# Editing a nanobody against a bacterial DUF6036 domain-containing protein

Target sequence: MLTVEKIKELFEALNEKLKLRGDIGEIGIIGGAVMCLVYQSRKATRDVNAIFKPTHVIRQCAAELAASYHLPTDWLNDAAKGYLQNTFKRQDVMNLSHLRIWAPEAEYMLAMKCLSARWDTHDREDVIFLIQFLKIDSAERVFKLIESYYPKKQIPPKTQFFIEEVFDPKEKKP

Starting nanobody sequence: DVQLQASGGGSVQAGGSLRLSCVASQNIDSFDALGWYRQVPGSQRERVALILFGVPLYAGSVEGRFTISRDNAKNSIYLQMNNLKPEDSAVYYCRAKNSGEYWGQGTQVTVSS

Predicted starting complex, target first:
Amino acid sequence: MLTVEKIKELFEALNEKLKLRGDIGEIGIIGGAVMCLVYQSRKATRDVNAIFKPTHVIRQCAAELAASYHLPTDWLNDAAKGYLQNTFKRQDVMNLSHLRIWAPEAEYMLAMKCLSARWDTHDREDVIFLIQFLKIDSAERVFKLIESYYPKKQIPPKTQFFIEEVFDPKEKKP
Amino acid sequence: DVQLQASGGGSVQAGGSLRLSCVASQNIDSFDALGWYRQVPGSQRERVALILFGVPLYAGSVEGRFTISRDNAKNSIYLQMNNLKPEDSAVYYCRAKNSGEYWGQGTQVTVSS
């Protein structure tokens, strides 16, 4: 498990590798690492799922860090990049001399997690946290938010049921 | 046809504890939502606690005091109620939902000042 402190240490080490190469890198984190680093709703995550550029340079530096820090080779990975299909606002997470780390806005994180193919317990917990963080007061608002980012995606029936049950009819008050 | 049998209610002094039980007539793994609701005469039934796809949710008024849990081997759902207040007095109903929705018969909780 990667703690917030370990992830920050790894990003600083990655920055130093980029600096020595004369390269500038950009990493857009998604998934559990966002919940750790931005929202502090989790203390640790299994990996850092991200999109990054220059892809080959960052992948090579991450592999070198995996070896020297005795980490799995996929500690930094782009396994969920296919879920990033639309324009969204970014927020800064860390600005280092040769490495910029950003995350999507909370609204996009919510929409993306609702449509996650895996839909595991962590995804469900993150969805509940983001609904509360954004102060969303109805399932309809969640559905409209998802539609705004993914207008052509059908929300799976189980996901619809989950979101509706989060908002008990008695609790949907102005 | 699913039957839910609620028990464990009673009278207790403020600050006390009670544990509610709800036994289902079939495997509770088949339900997506398992919860406890309460009703005071003249009011609508309100959600107290819910296990939704494995994630527990609590009403703000009970957070930190009540704990919902399940025992799949016993087909049972529990509500551990600690630091009880007079405002917690109500009939407590368990609920199980998948494509159907099923309710227990209720168990009375009475908290004295």

All structures and outcomes described here are computed predictions, and none comes from an experiment.

## N98L

Asn98, in the nanobody's CDR3 (numbered sequentially along the chain), has no steady contact with the target. Taken alone, the N98L variant is predicted to bind more tightly than the starting design. Leu98 makes no lasting contact either, so the interface does not explain the gain. This variant becomes the parent, the best design so far, on which further edits are made.

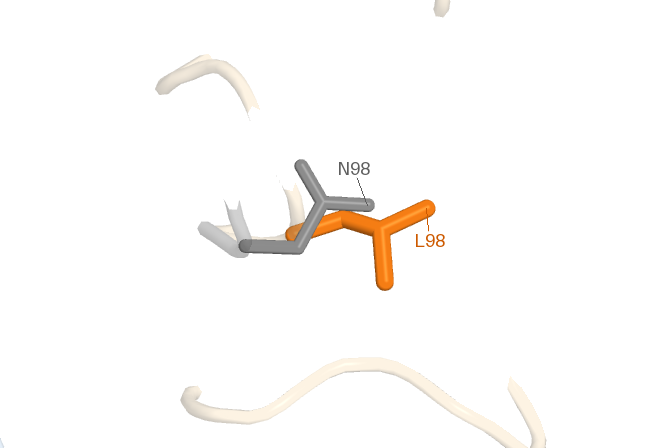
N98L, with the old side chain gray and the new one orange; target residues, blue in close-ups, are too distant to appear here. Only one of the repeated predictions is pictured each time, with dashes for its possible hydrogen bonds; the discussion ignores those that don't recur across predictions.

## F53V and R95V

In CDR2, Phe53 lies against target Arg124, Lys158, Phe161 and Phe162 and forms a backbone hydrogen bond to Arg124. In CDR3, Arg95 forms a salt bridge with target Glu165. Following F53V and R95V, the nanobody is expected to bind more weakly, and the parent stays.

The pose shifts, Val53 meets target Arg124, Glu125 and Phe162 without the hydrogen bond, and Val95 has no steady partner. A new salt bridge from binder Glu46 to target Lys170 apparently cannot offset what the shorter side chains give up.

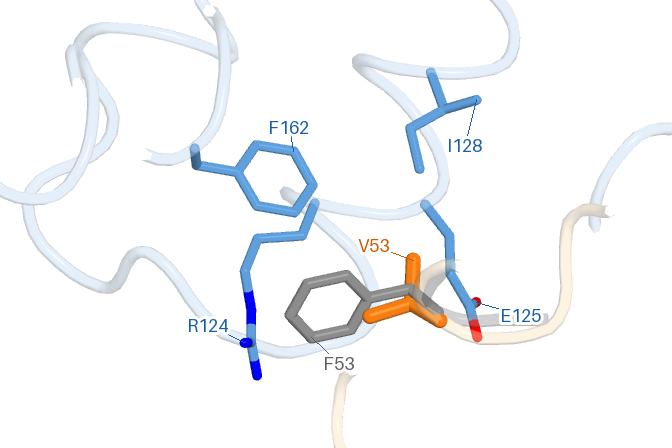
F53V near target Arg124, Glu125, Ile128 and Phe162, with the old binder laid onto the new pose.

## F53M

Binder Phe53, which touches target Arg124, Lys158, Phe161 and Phe162, now becomes methionine. Swapped into the parent, F53M boosts predicted binding and is carried forward. Met53 keeps all these partners and the backbone hydrogen bond, while binder Leu52 gains contact with target Val166. A long, flexible hydrophobic chain may fit this surface better than a rigid ring.

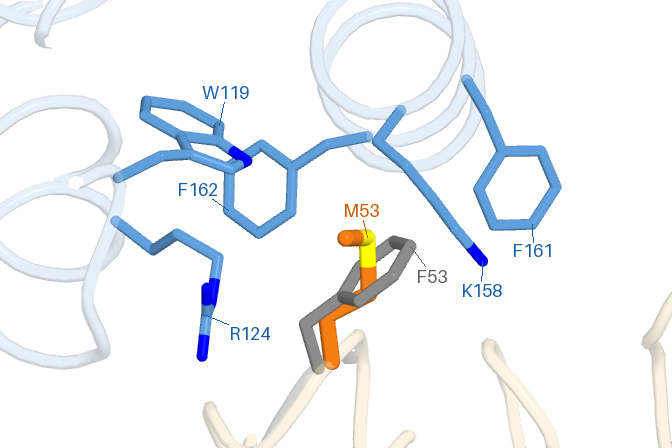
F53M among target Trp119, Arg124, Lys158, Phe161 and Phe162.

## D32N and L57E

In the parent, CDR1 Asp32 pairs with target Lys158 and touches Phe161, while CDR2 Leu57 rests on target Ile128. The variant with D32N and L57E is predicted to bind far less avidly and is set aside. No reliable pose emerges. Placing a carboxylate against hydrophobic Ile128 may be costly, but that cannot be separated from removing the charge of Asp32.

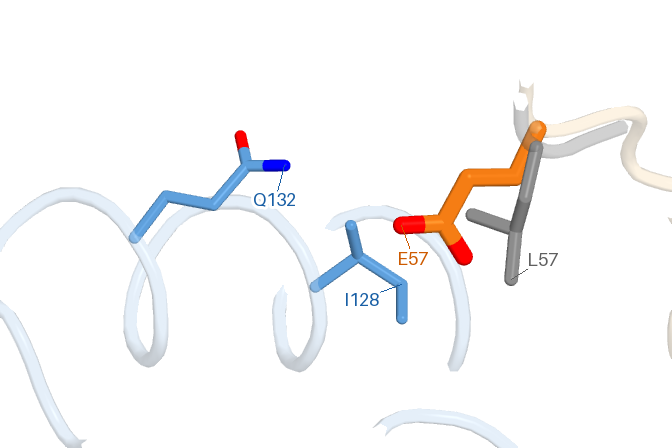
L57E beside target Ile128 and Gln132, with the variant laid onto the parent's pose.

## G54P and R95W

CDR2 Gly54 grazes target Thr121, and binder Arg95 pairs with target Glu165 while lying near the like charge of Lys172. Together, G54P and R95W make modelled binding much weaker, so neither is kept. The nanobody cannot be placed with confidence. Proline may distort the loop, or tryptophan may crowd the interface.

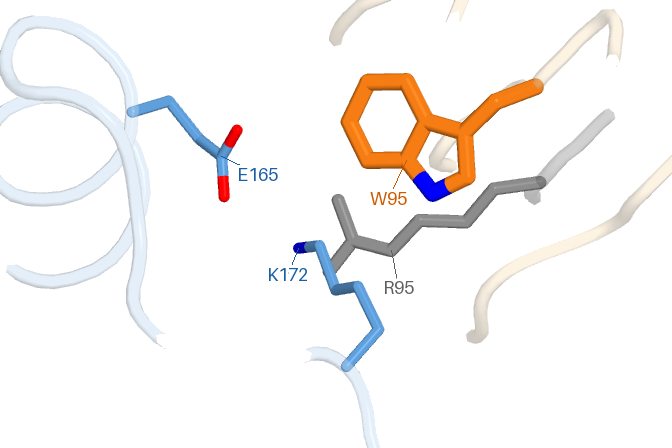
R95W with target Glu165 and Lys172.

## G54A and E101D

Binder Gly54, lightly touching target Thr121, becomes alanine, and CDR3 Glu101, salt-bridged to target Lys172, shortens to aspartate. Taken together, these edits are predicted to leave the nanobody binding far less tightly than the parent, which stands. With no dependable pose, there are no contacts to explain why such small edits cost so much.

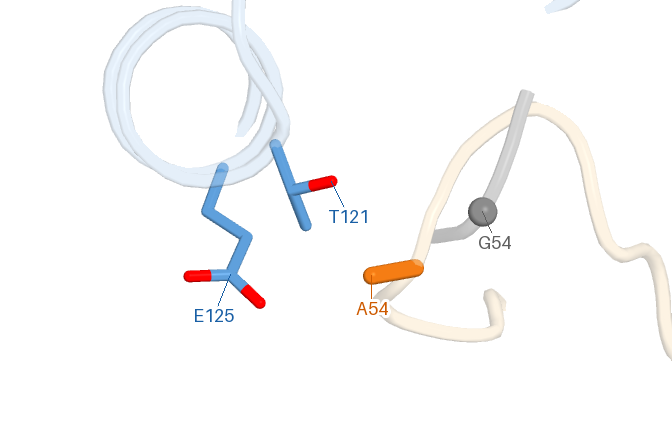
G54A near target Thr121 and Glu125, with the variant laid onto the parent's pose.

## A33Y

Ala33 of CDR1 only brushes target Phe161 and Glu165. Following A33Y, the nanobody is computed to bind more weakly, and the edit is dropped. Tyr33 presses against Glu165, whose salt bridge passes from binder Arg95 to Lys97. The large ring may disturb the arrangement around this glutamate.

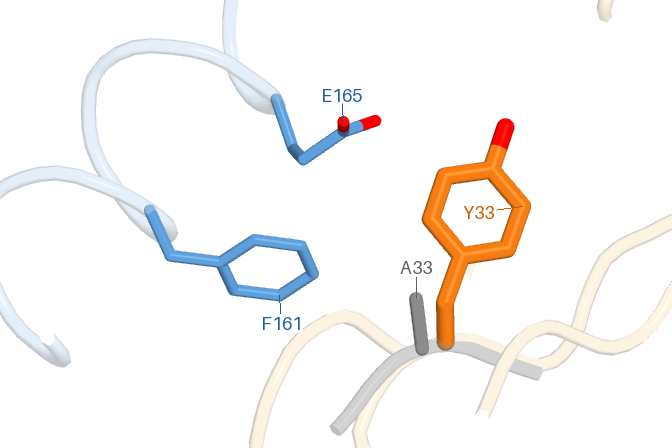
A33Y beside target Phe161 and Glu165.

## L52I and E101M

CDR2 Leu52 sits against target Phe162, Glu165 and Val166, and binder Glu101 pairs with target Lys172. Swapped into the parent, L52I and E101M leave predicted binding about the same and are not adopted.

Ile52 keeps the same partners, whereas Met101 merely skims target Glu171. Binder Tyr37 gains a hydrogen bond to target Asp168 and binder Ala33 packs more closely, but binder Val55 and Leu57 lose contact with target Arg124 and Ile128, respectively. Gains and losses may cancel.

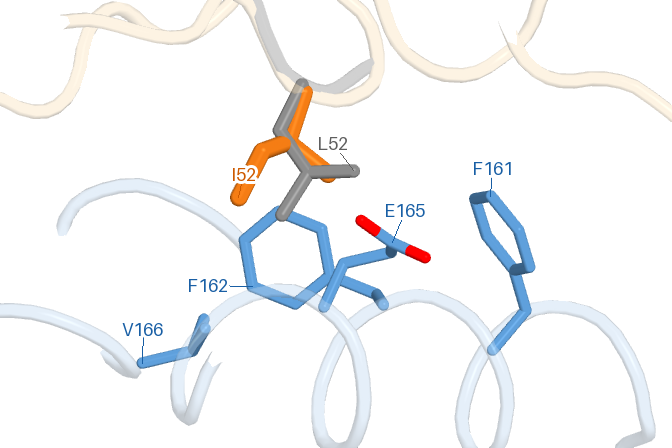
L52I with target Phe161, Phe162, Glu165 and Val166.

## L52W and V55I

Both edits enlarge CDR2 residues: Leu52, against target Phe162, Glu165 and Val166, and Val55, against target Arg124 and Glu125. The variant is expected to bind much less avidly than the parent and is discarded. Its placement is uncertain, perhaps because this closely packed loop has no room for extra bulk.

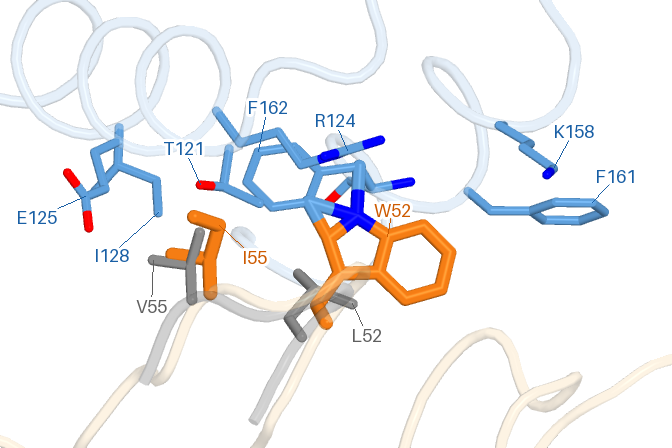
L52W and V55I with target Thr121, Arg124, Glu125, Ile128, Lys158, Phe161 and Phe162.

## L52F

Here binder Leu52 changes alone, at its site against target Phe162, Glu165 and Val166. L52F makes predicted binding much weaker, so leucine stays. Again no reliable pose is found. An aromatic ring seems too large here, which suggests that tryptophan could have been enough to harm the previous variant.

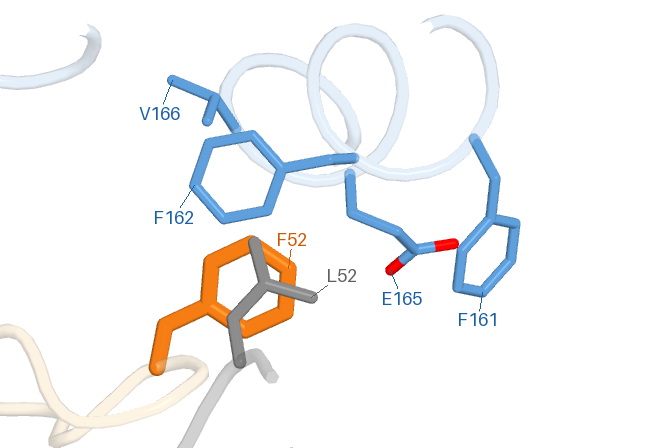
L52F with target Phe161, Phe162, Glu165 and Val166.

## V55N

Binder Val55, lying along target Arg124 and Glu125, becomes a polar asparagine. On its own, V55N is predicted to loosen binding, and the parent is retained. The nanobody adopts a different pose in which Asn55 has no steady partner. Valine probably covers the nonpolar stems of these charged target residues, a role poorly suited to an amide.

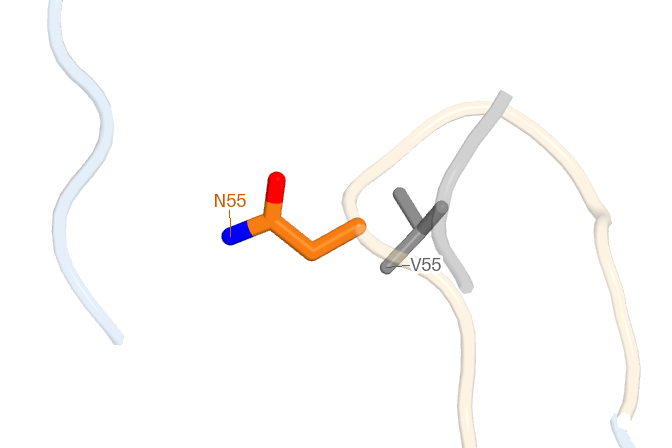
V55N, with the old binder laid onto the new pose and no target residue near enough to draw.

## D32L and P56L

Binder Asp32 forms a salt bridge with target Lys158 and touches Phe161, while CDR2 Pro56 makes no consistent contact. Following D32L and P56L, the nanobody is expected to bind more strongly, and both edits enter the parent.

Leu32 gives up the salt bridge but stays on Phe161, and Leu56 has no steady partner. Binder Val55 and Tyr37 now reach target Phe162 and Glu171, respectively, while binder Leu52 leaves target Val166. Leucine may suit the Phe161 ring better than a carboxylate, though removing proline could also help by relaxing CDR2.

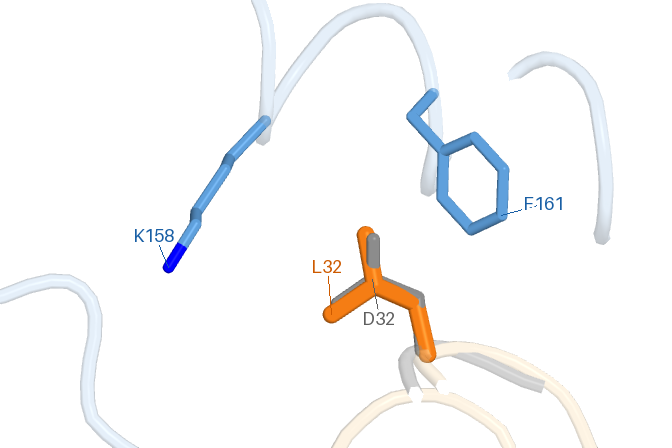
D32L beside target Lys158 and Phe161.

## A33L and E101Y

In this parent, binder Ala33 rests on target Phe161, and binder Glu101 no longer has a steady contact. Swapped in together, A33L and E101Y boost computed binding and are carried forward.

Leu33 spans target Phe161 and Glu165, and Tyr101 hydrogen-bonds to Glu165, which loses its salt bridge to binder Arg95. Framework Arg47 gains contact with target Asp168. The added packing and hydrogen bond plausibly outweigh the lost ion pair, although neither edit can be credited alone.

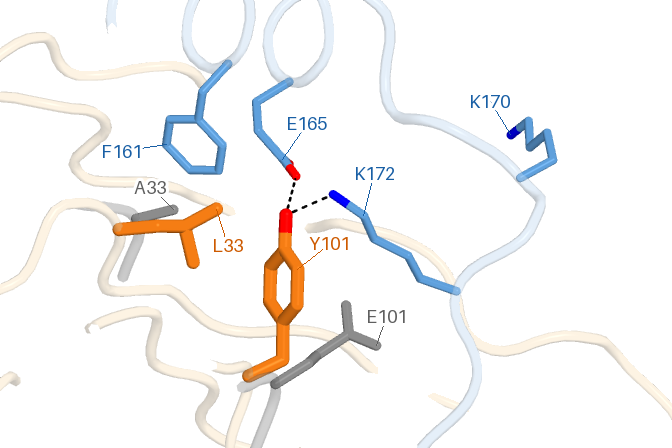
E101Y and A33L with target Phe161, Glu165, Lys170 and Lys172.

## L52I

Binder Leu52 now contacts target Phe161, Phe162 and Glu165. The L52I variant is predicted to bind less avidly than the parent and is not kept. Ile52 touches the same residues, so the contacts do not explain the loss. Its earlier neutral result came alongside E101M in another parent, suggesting that the cost of its different branching depends on context.

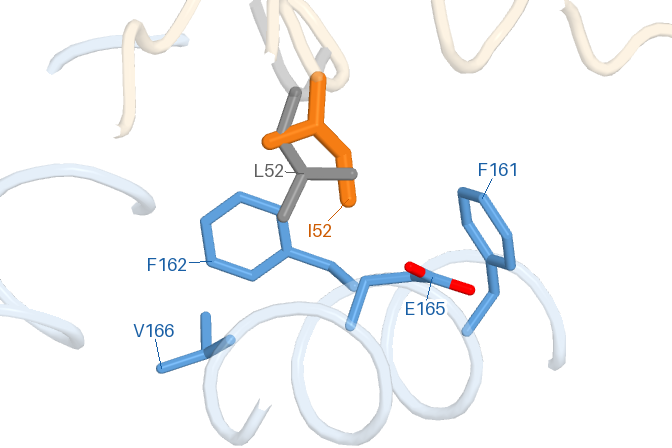
L52I among target Phe161, Phe162, Glu165 and Val166.

## L33H and M53F

Binder Leu33 covers target Phe161 and Glu165, and binder Met53 contacts target Arg124, Lys158, Phe161 and Phe162. L33H and M53F make modelled binding much weaker, and both are rejected.

His33 hydrogen-bonds to Glu165 but leaves Phe161, while Phe53 keeps the backbone hydrogen bond but loses Lys158. Binder Leu32 and Leu52 also part from Phe161, and binder Val55 from Phe162. New polar contacts, including a salt bridge from binder Lys97 to Glu165, seem unable to replace this hydrophobic cover.

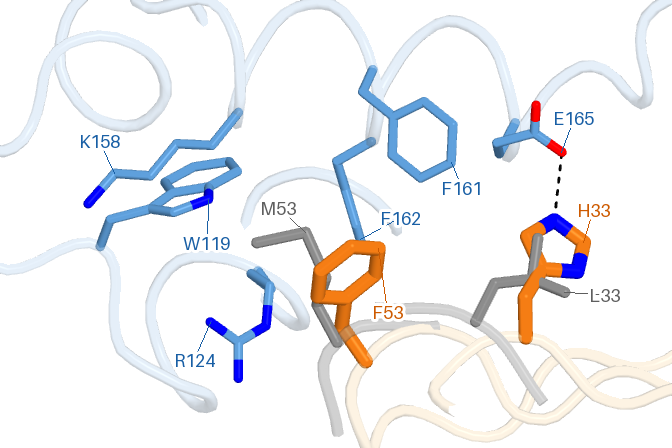
M53F and L33H with target Trp119, Arg124, Lys158, Phe161, Phe162 and Glu165.

## G54D

Binder Gly54 has only a glancing contact with target Thr121. Taken alone, the G54D variant is predicted to bind about as tightly as the parent, which is retained. Asp54 just brushes target Thr121 and Arg124. Glycine therefore appears dispensable, and the earlier losses with proline and alanine cannot simply be blamed on adding a side chain.

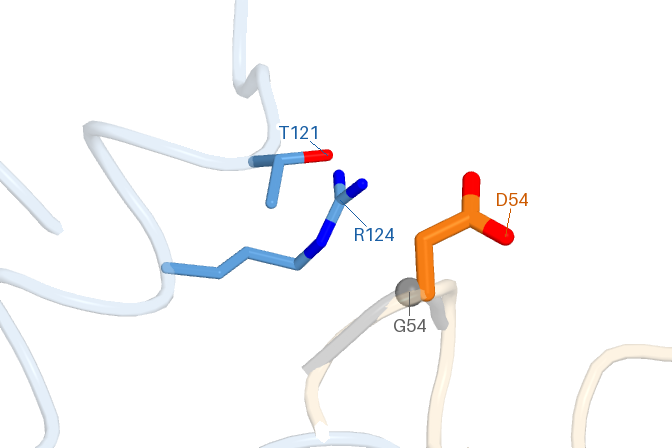
G54D near target Thr121 and Arg124.

## What the predictions favor

The best design carries D32L, A33L, F53M, P56L, N98L and E101Y. It has a confidently modelled interface and is predicted to bind far better than the starting nanobody.

Final sequence: DVQLQASGGGSVQAGGSLRLSCVASQNIDSFLLLGWYRQVPGSQRERVALILMGVLLYAGSVEGRFTISRDNAKNSIYLQMNNLKPEDSAVYYCRAKLSGYYWGQGTQVTVSS

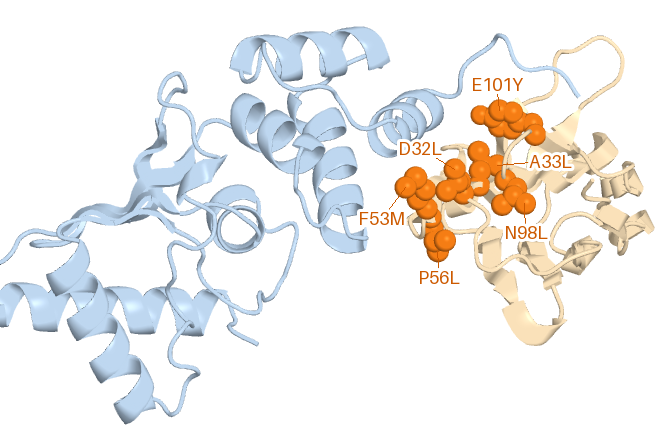
The final complex, with the target pale blue, the binder pale orange and side chains that differ from the start as orange spheres.

The predictions favor aliphatic cover over the target's helical Phe161 and Phe162, supplied by binder leucines at 32, 33 and 52 and a flexible methionine at 53. Single edits support the choices at 52 and 53, whereas Leu32 and Leu33 each arrive with another edit. Nonpolar binder Val55 and Leu57 extend the patch across target Arg124, Glu125, Ile128 and Val166, and binder Lys97 also leans on Phe161.

Hydrogen bonds border this patch: a backbone bond links binder Met53 to target Arg124, binder Tyr101 reaches target Glu165, and framework Arg47 holds the backbone of target Glu165 and Val166. The salt bridges of binder Asp32 and Arg95 appear replaceable, and binder position 54 tolerates aspartate.

On the binder, the predictions disfavor aromatic bulk at 52 and, less severely, isoleucine there, as well as tyrosine at 33 and asparagine at 55. Paired edits also caution against valine at 53, histidine at 33 and a negative charge at 57. Above all, they favor keeping the target's two phenylalanines covered without crowding them.